# Designing a minibinder against an ArsR/SmtB family transcription factor

The target is an ArsR/SmtB family transcription factor from Mesorhizobium.

Target sequence: MVSTNLLIRADEAADFLTVVGSPHRLLILLQLRTGAEVSVNALAEHLQIPQPLLSMHLRTLRRLRLVQTRRDSQRVYYSCNSSRVWALFSFLEEFYGEGDSEAEMRSAPAAAS

Starting binder sequence: SDYYEEAFRELAKYAGLTEEEMYAMIRDFVEDMEEDDDADDEEEQANYQFFKRMIEVYRRKNQ

Co-folded model of the target and the binder:
């Protein structure tokens, strides 16, 4: 059984999942979730993604407000402080992070540390 | 025309997409830019024009 609110907003949830269901867009979000501001050219160089393709991905992410922009003269910088993105990566870390194969660190009693 | 066709194939290869999938993604980007009256960023506008020309070439080839 799903919550009533999720049933009402299923289209929004599906749109979010469709957008983040891209390896390139996941890598972009991973780079930006630290809160750093990054230009398109710097992201393209770091991720080894052609700048025009990266620009298109960033526009897609901005449409859902998963990233935001700040203009500084002739340059636009992208950043991400979306709680949805943070929650997404918390979820993904449970299934694809090395932490699950070393779950002892995550499950260690907090009182012992 | 040959420039845009070659760039299209290269982008599809980088993205790991078929040409049909790449076209749909570019089409969606171009349409979204055209609906945005506040899209005034120079880099984004340059990319918009690049992609718009690319899908115009693709459409003529596959009409």
């Amino acid at each position: 059984m799903v919550s009533t609110n999720l049933l009402i907003r299923a289209d929004e949830a599906a749109d979010f999942l469709t957008v983040v269901g891209s390896p390139h867009r996941l890598l972009i979000l991973l780079q930006l979730r630290t809160g750093a501001e990054v230009s398109v050219n710097a992201l393209a160089e770091h991720l080894q993604i052609p700048q025009p393709l990266l620009s298109m991905h960033l526009r897609t992410l901005r449409r859902l407000r998963l990233v935001q922009t700040r203009r500084d003269s002739q340059r636009v910088y992208y950043s991400c402080n979306s709680s949805r993105v943070w929650a997404l990566f918390s979820f993904l870390e449970e299934f694809y992070g090395e932490g699950d194969s070393e779950a002892e660190m995550r499950s260690a009693p907090a009182a012992a540390s | 025309s040959d420039y845009y066709e070659e760039a299209f194939r290269e982008l599809a290869k980088y993205a790991g997409l078929t040409e049909e999938e790449m076209y749909a993604m570019i089409r969606d980007f171009v349409e979204d830019m055209e609906e945005d009256d506040d899209a005034d960023d120079e880099e984004e506008q340059a990319n918009y024009q690049f992609f718009k020309r690319m899908i115009e070439v693709y459409r003529r080839k596959n009409q």

All structures and effects on binding here are computed, not measured, and reflect how a predictive model judges the interface.

## Variant 1

What's the likely effect of D41->Y/E44->S on the starting binder?

Prediction: Likely a loss in binding. In the starting design, binder D41 rests against target V76, and binder E44 forms a salt bridge with target R59. The variant cannot be placed on the target with confidence. Removing two negative charges near an arginine is a plausible cause, and the starting design remains the running best.

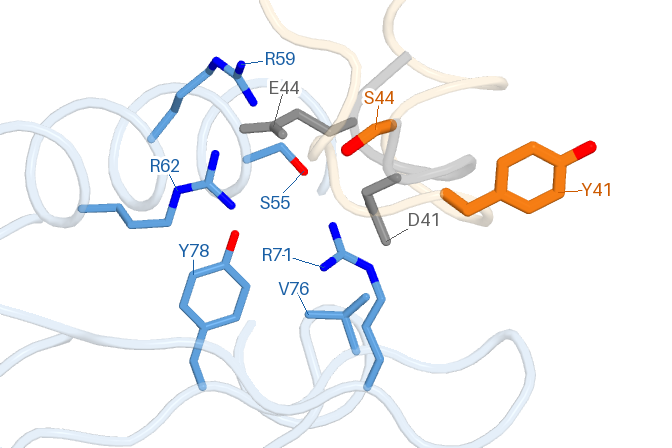
D41->Y/E44->S near target R59, R71 and V76, with old side chains in gray, new ones in orange and target residues in blue. Only one of the repeated predictions is pictured each time, with dashes for its possible hydrogen bonds; only those that persist from model to model count as bonds in the text.

## Variant 2

How does the A15->E variant stack up against the running best on binding?

Prediction: Ahead of it. A15, in the binder's first helix, touches only target L53. Glutamate keeps that contact, lies against target H24, and hydrogen bonds to both H24 and H57. Its carboxylate can accept hydrogen bonds from histidines, which probably explains the gain. This variant becomes the running best.

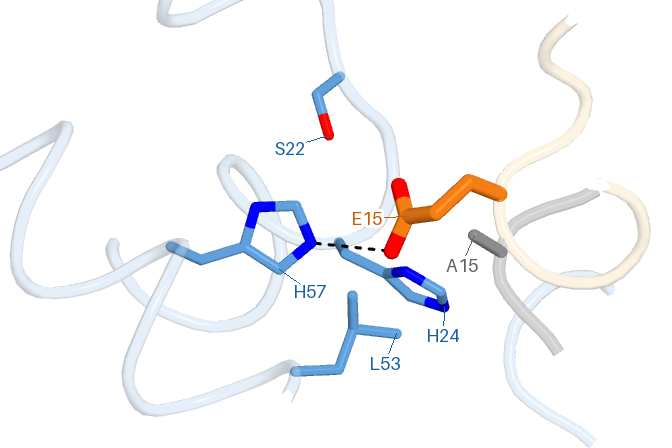
A15->E beside target H24, L53 and H57.

## Variant 3

What does F29->I/D40->E do to the interaction with the target?

Prediction: It loosens the interaction. In the second helix, binder F29 lies against target M56 and R59, while isoleucine keeps M56 but trades R59 for T60. Loop residue D40 has a salt bridge to target R71, which the longer glutamate only grazes. Binder E15 also loses target L53, and binder E44 loses a bridge to target R62. Either mutation could be responsible.

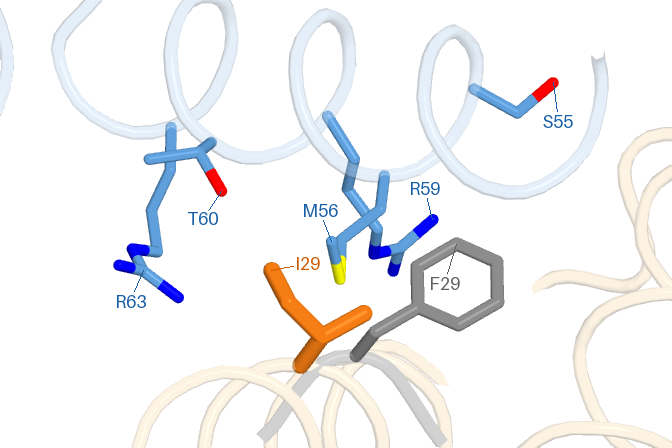
F29->I beside target M56, R59 and T60.

## Variant 4

Say we engineer E15->N/D32->Y into the binder. Gain, loss, or no real change in binding?

Prediction: A large loss. The model finds no reliable binding arrangement. Binder E15 had bonded to the two target histidines, and binder D32 had a salt bridge to target R59. Both replacements are neutral, so the pair may undermine two polar anchors at once.

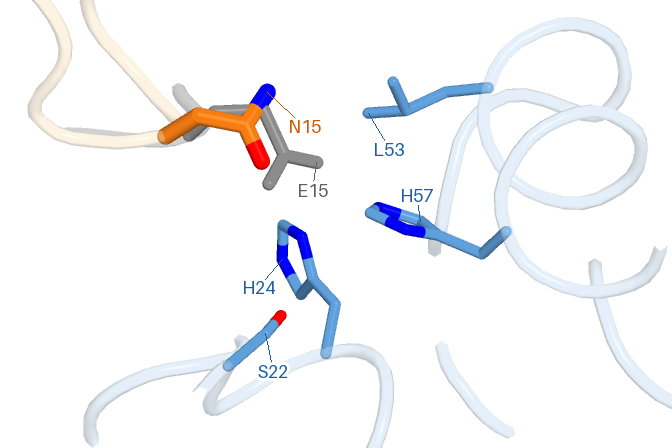
E15->N laid onto the earlier design's pose, near target H24, L53 and H57.

## Variant 5

What's the likely effect of E15->P?

Prediction: Likely a large loss in binding. The glutamate's contacts with target H24, L53 and H57 vanish, and proline makes no lasting contact of its own. It has no polar side chain to offer the histidines, and its ring may also distort the binder's first helix.

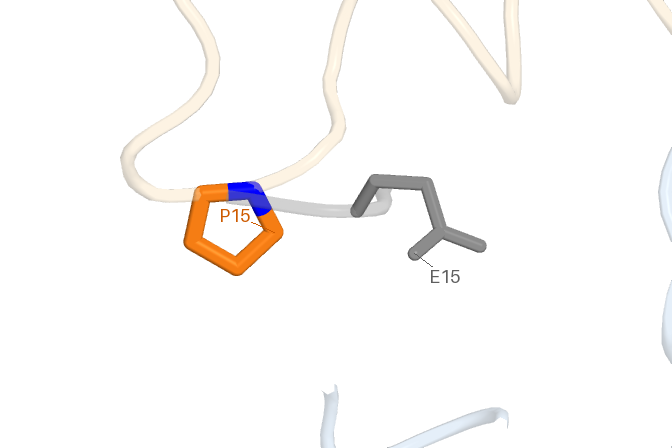
E15->P, with the old binder laid onto the new pose.

## Variant 6

How does the E15->K/E44->K variant stack up against the running best on binding?

Prediction: Far behind it. Both mutations reverse a charge, one facing the target histidines and the other where binder E44 bridges to target R59 and R62. No trustworthy pose emerges. Lysine cannot accept hydrogen bonds as glutamate does, and the arginines would be expected to repel it.

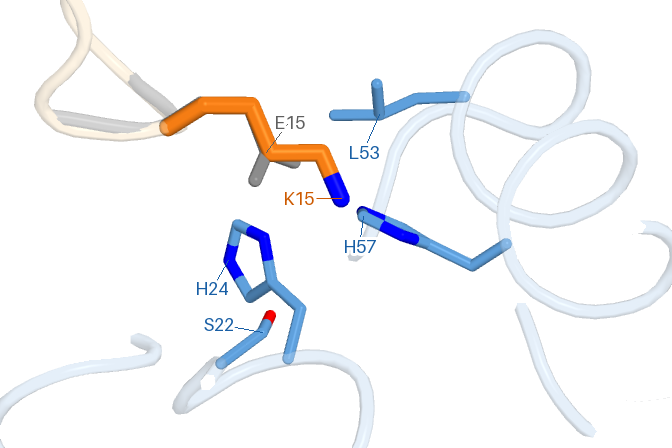
E15->K laid onto the earlier design's pose, near target H24, L53 and H57.

## Variant 7

What does E43->H/N47->K do to the interaction with the target?

Prediction: It loosens the interaction. In the third helix, binder E43 only brushes target N41 and Q51, and histidine finds no stable contact. Binder N47 hydrogen bonds to target Q51 and S55 and sits against P52, whereas lysine engages only S55. The bridge from binder E44 to target R62 also goes. Extra positive charge may be unwelcome on this arginine-rich surface.

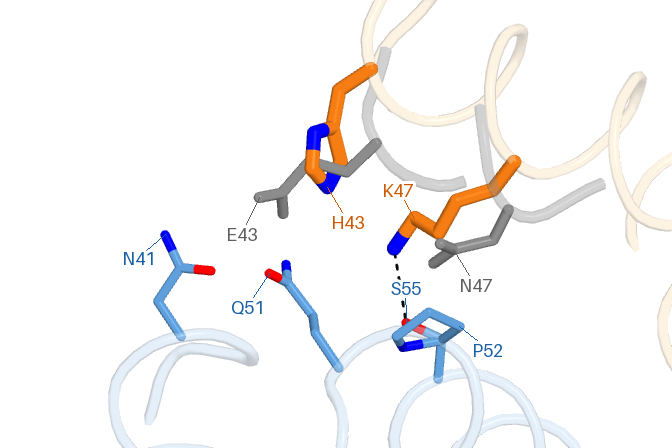
E43->H/N47->K near target N41, Q51, P52 and S55.

## Variant 8

Say we engineer E15->L/I26->M into the binder. Gain, loss, or no real change in binding?

Prediction: Loss. Leucine retains the contact with target L53 but cannot hydrogen bond to the histidines. Methionine only skims target M56, which binder I26 had pressed against, and binder F50 loses target P52. Both polar and nonpolar contacts thin out, so the cost may be shared.

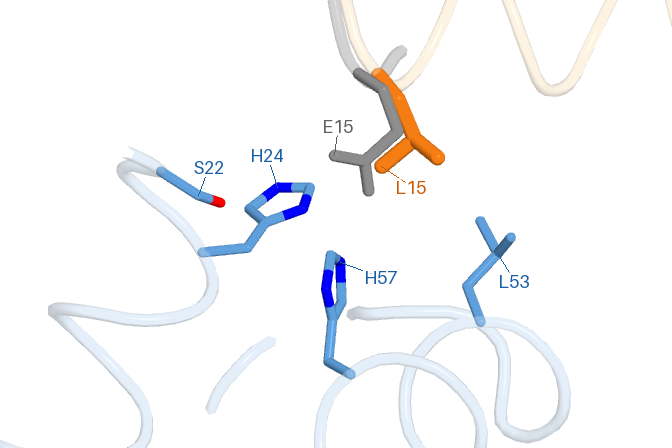
E15->L beside target H24, L53 and H57.

## Variant 9

What's the likely effect of L11->F/E15->D?

Prediction: Likely no real change in binding. Aspartate preserves both hydrogen bonds to target H24 and H57 and the contact with L53, though it no longer lies against H24. Phenylalanine extends binder position 11 from target L53 to P50 and P52, without a net benefit. A carboxylate at 15 seems to matter more than its length. The running best keeps L11 and E15.

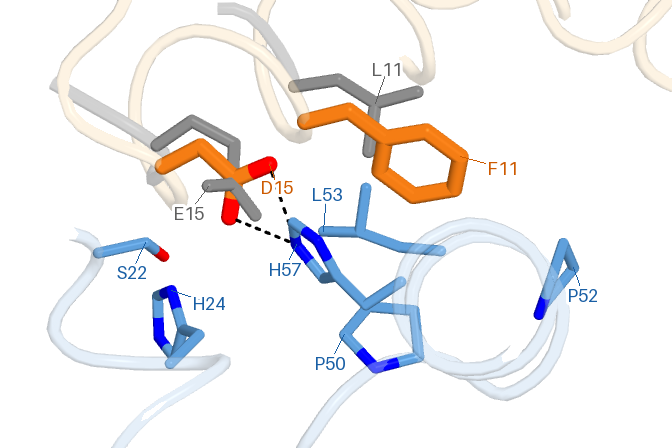
L11->F/E15->D near target H24, P50, P52, L53 and H57.

## Variant 10

How does the E15->W/D40->E variant stack up against the running best on binding?

Prediction: Far behind it. Tryptophan puts a bulky ring where a carboxylate met the target histidines, and glutamate lengthens the side chain that bridged to target R71. The modelled pose is too uncertain to show what either new residue touches.

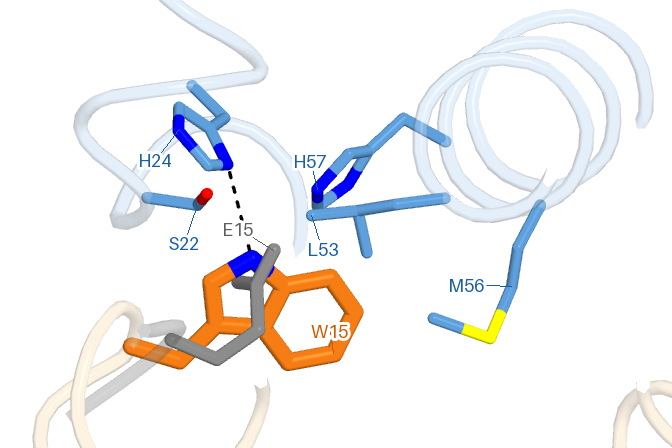
E15->W near target H24, L53, M56 and H57.

## Variant 11

What does Y14->H/M22->D do to the interaction with the target?

Prediction: It loosens the interaction. Binder Y14 covers target H24, P50 and L53 and hydrogen bonds to the backbone of Q48. Histidine keeps only H24. Binder M22 lightly touches target L53 and M56, while aspartate has no consistent partner. Both replacements are more polar, which probably suits this hydrophobic patch poorly.

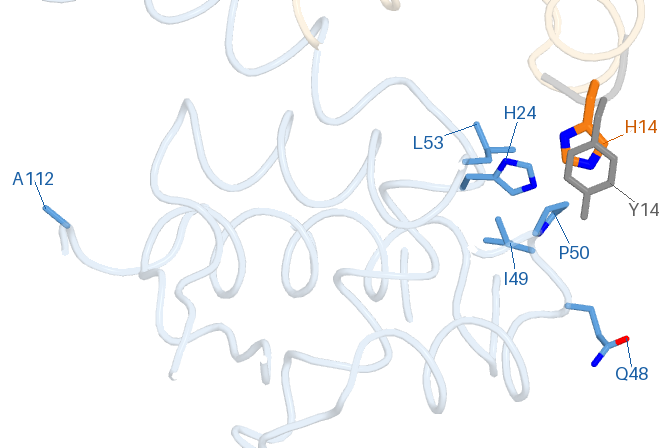
Y14->H near target H24, Q48, P50 and L53.

## Variant 12

Say we engineer Y14->V/N47->D into the binder. Gain, loss, or no real change in binding?

Prediction: Gain. Valine keeps target P50 and L53 while giving up H24 and the bond to Q48. Aspartate drops the hydrogen bond to target Q51, keeps the one to S55, and nestles against P52 and S55. These contacts don't readily explain the gain, though added negative charge may suit the basic surface. Both mutations enter the running best.

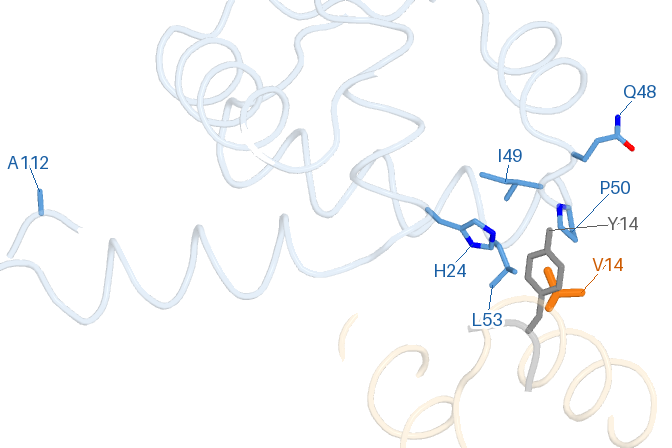
Y14->V near target H24, Q48, P50 and L53.

## Variant 13

What's the likely effect of L11->R/E15->L?

Prediction: Likely a large loss in binding. Binder L11 now sits against target P50 and L53, so arginine brings a charge to a nonpolar spot, while leucine at 15 removes the histidine hydrogen bonds. No dependable pose is found. E15->L did less harm in variant 8, hinting that arginine adds to the damage, though the rest of the binder differs too.

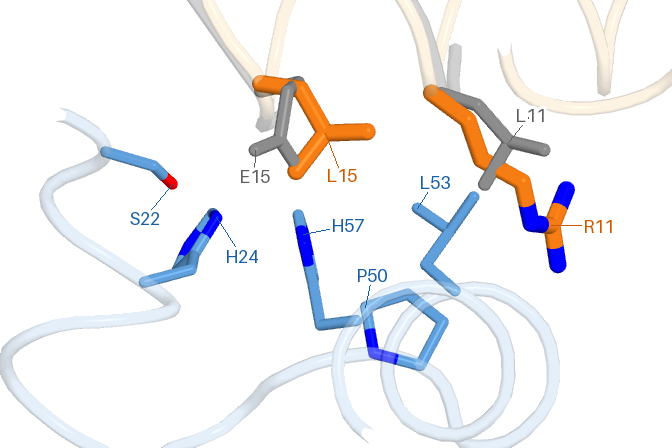
L11->R/E15->L near target H24, P50, L53 and H57.

## Variant 14

How does the V14->F/M25->Q variant stack up against the running best on binding?

Prediction: Ahead of it. Phenylalanine keeps valine's contacts with target P50 and L53 and adds H24 and I49. Glutamine at 25 holds on to target M56 but lets go of H57. Elsewhere, binder M22 gains target M56, binder F51 loses it, and binder D32 loses its bridge to target R63. The ring's broader coverage is a plausible reason for the gain, but its effect isn't isolated. Both mutations are carried forward.

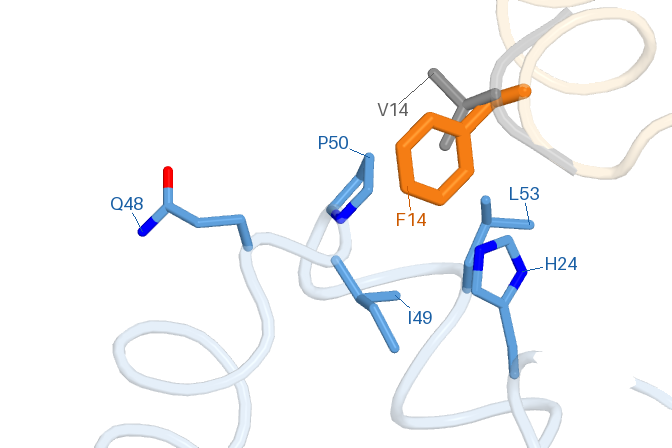
V14->F near target H24, I49, P50 and L53.

## Variant 15

What does F14->M/F29->V do to the interaction with the target?

Prediction: It loosens the interaction. Methionine at 14 keeps target P50 and L53 but loses H24 and I49. Valine at 29 keeps target M56 and R59 but misses S55. The bridge from binder D40 to target R71 also disappears. Removing two aromatic rings probably leaves the target less well covered.

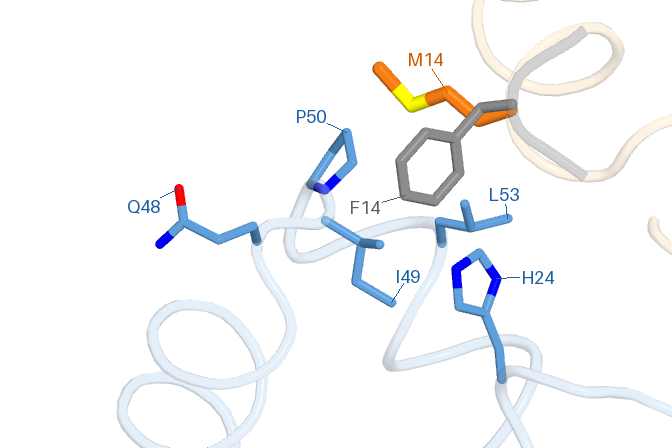
F14->M near target H24, I49, P50 and L53.

## Variant 16

Say we engineer A39->I/E43->A into the binder. Gain, loss, or no real change in binding?

Prediction: No real change. Loop residue A39 hardly reaches target R59, and isoleucine settles on nothing. Position 43 makes only glancing contacts as either glutamate or alanine. Binder D40 gains a backbone hydrogen bond with target R71, to no evident benefit. Both mutated sites appear peripheral, and neither change is kept.

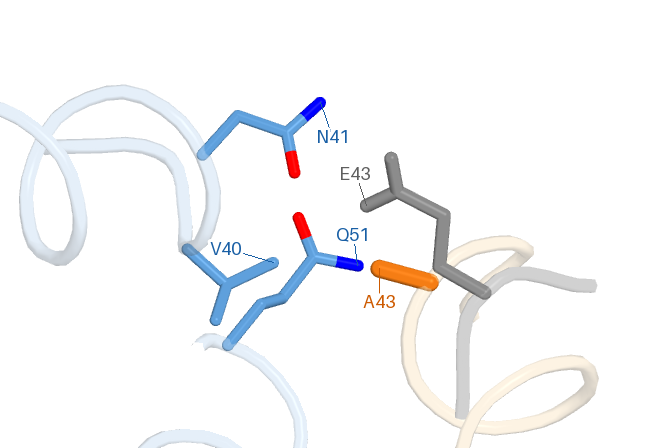
E43->A near target V40, N41 and Q51.

## Variant 17

What's the likely effect of E15->H/Q25->V?

Prediction: Likely a large loss in binding. Binder E15 had bonded to target H24 and H57, and binder Q25 had leaned on target M56. The variant has no convincing pose. Histidine can form hydrogen bonds but lacks the negative charge, which may matter here, although valine could also contribute.

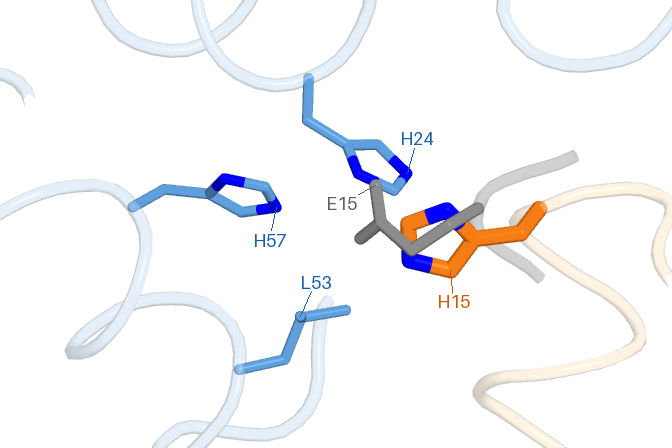
E15->H beside target H24, L53 and H57.

## Variant 18

How does the F29->L/F51->Y variant stack up against the running best on binding?

Prediction: Far behind it. Leucine at 29 loses target S55. Tyrosine at 51 gains hydrogen bonds to the backbone of target P52 and M56 but gives up L53. Binder Q25, D32 and D40 also lose contacts with target M56, R59 and R71, respectively. Accommodating the hydroxyl or the smaller leucine may shift the interface, and new hydrogen bonds don't guarantee a better fit.

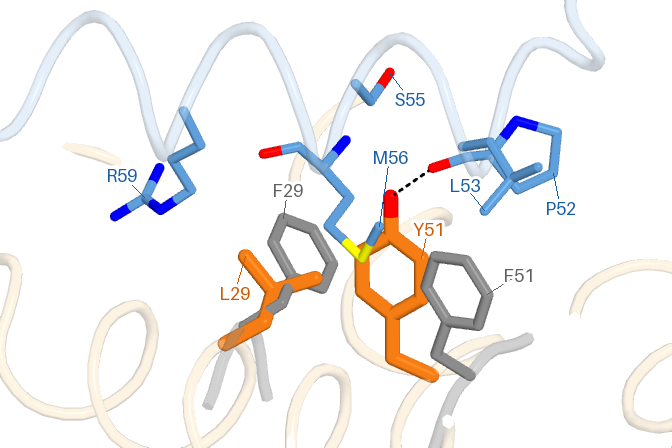
F29->L/F51->Y near target P52, L53, S55, M56 and R59.

## Variant 19

What does E43->D do to the interaction with the target?

Prediction: Nothing notable; the interaction holds. Both acids only brush target V40, N41 and Q51, so shortening this edge residue changes little. The running best keeps E43.

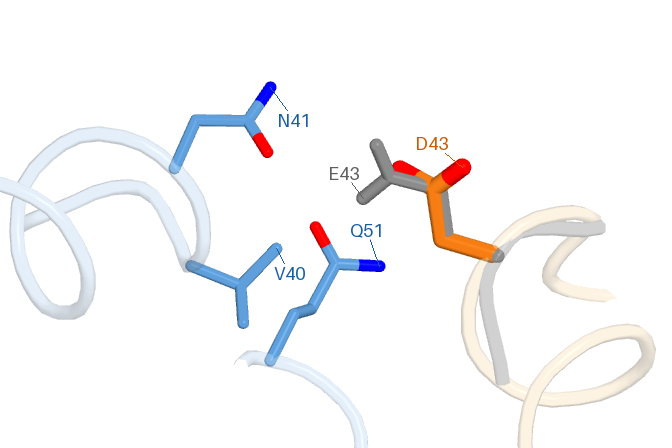
E43->D near target V40, N41 and Q51.

## The final design

The best design overall is variant 14, which differs from the start by Y14->F/A15->E/M25->Q/N47->D. It is predicted to bind far better than the starting binder, with a confidently modelled interface.

Final binder sequence: SDYYEEAFRELAKFEGLTEEEMYAQIRDFVEDMEEDDDADDEEEQADYQFFKRMIEVYRRKNQ

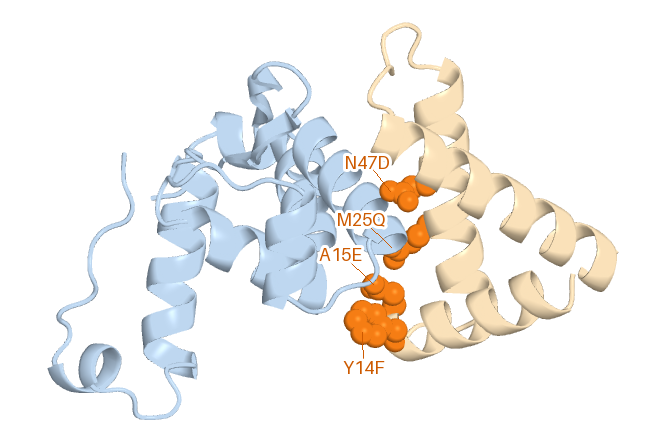
The whole final complex, with the target in pale blue, the binder in pale orange and side chains that differ from the start as orange spheres.

## What this target wants from a binder

The predictions favor a carboxylate at binder position 15, facing target H24 and H57. Glutamate there is the only gain traced to a single mutation, and aspartate holds level when paired with L11->F.

They also favor hydrophobic cover over target P50, P52, L53 and M56, supplied by binder L11, F14, M22, F29, F50 and F51. Phenylalanine covers this surface well at 14, although valine also appears in an improved design. Every variant replacing F29 falls behind, always with a second mutation present.

Around the target's arginines, the predictions favor acids: binder D32, D36 and E44 pair with target R59, and binder D40 with target R71. Binder D47 hydrogen bonds to target S55, while positions 39 and 43 seem tolerant of change.

The changes to avoid, on these predictions, are removing the acid at 15, neutralizing or reversing the charges facing R59, and putting charged or more polar side chains at 11, 14, 22 or 51. Most of these warnings come from paired mutations, so they are firmer about the overall chemistry than about any one residue.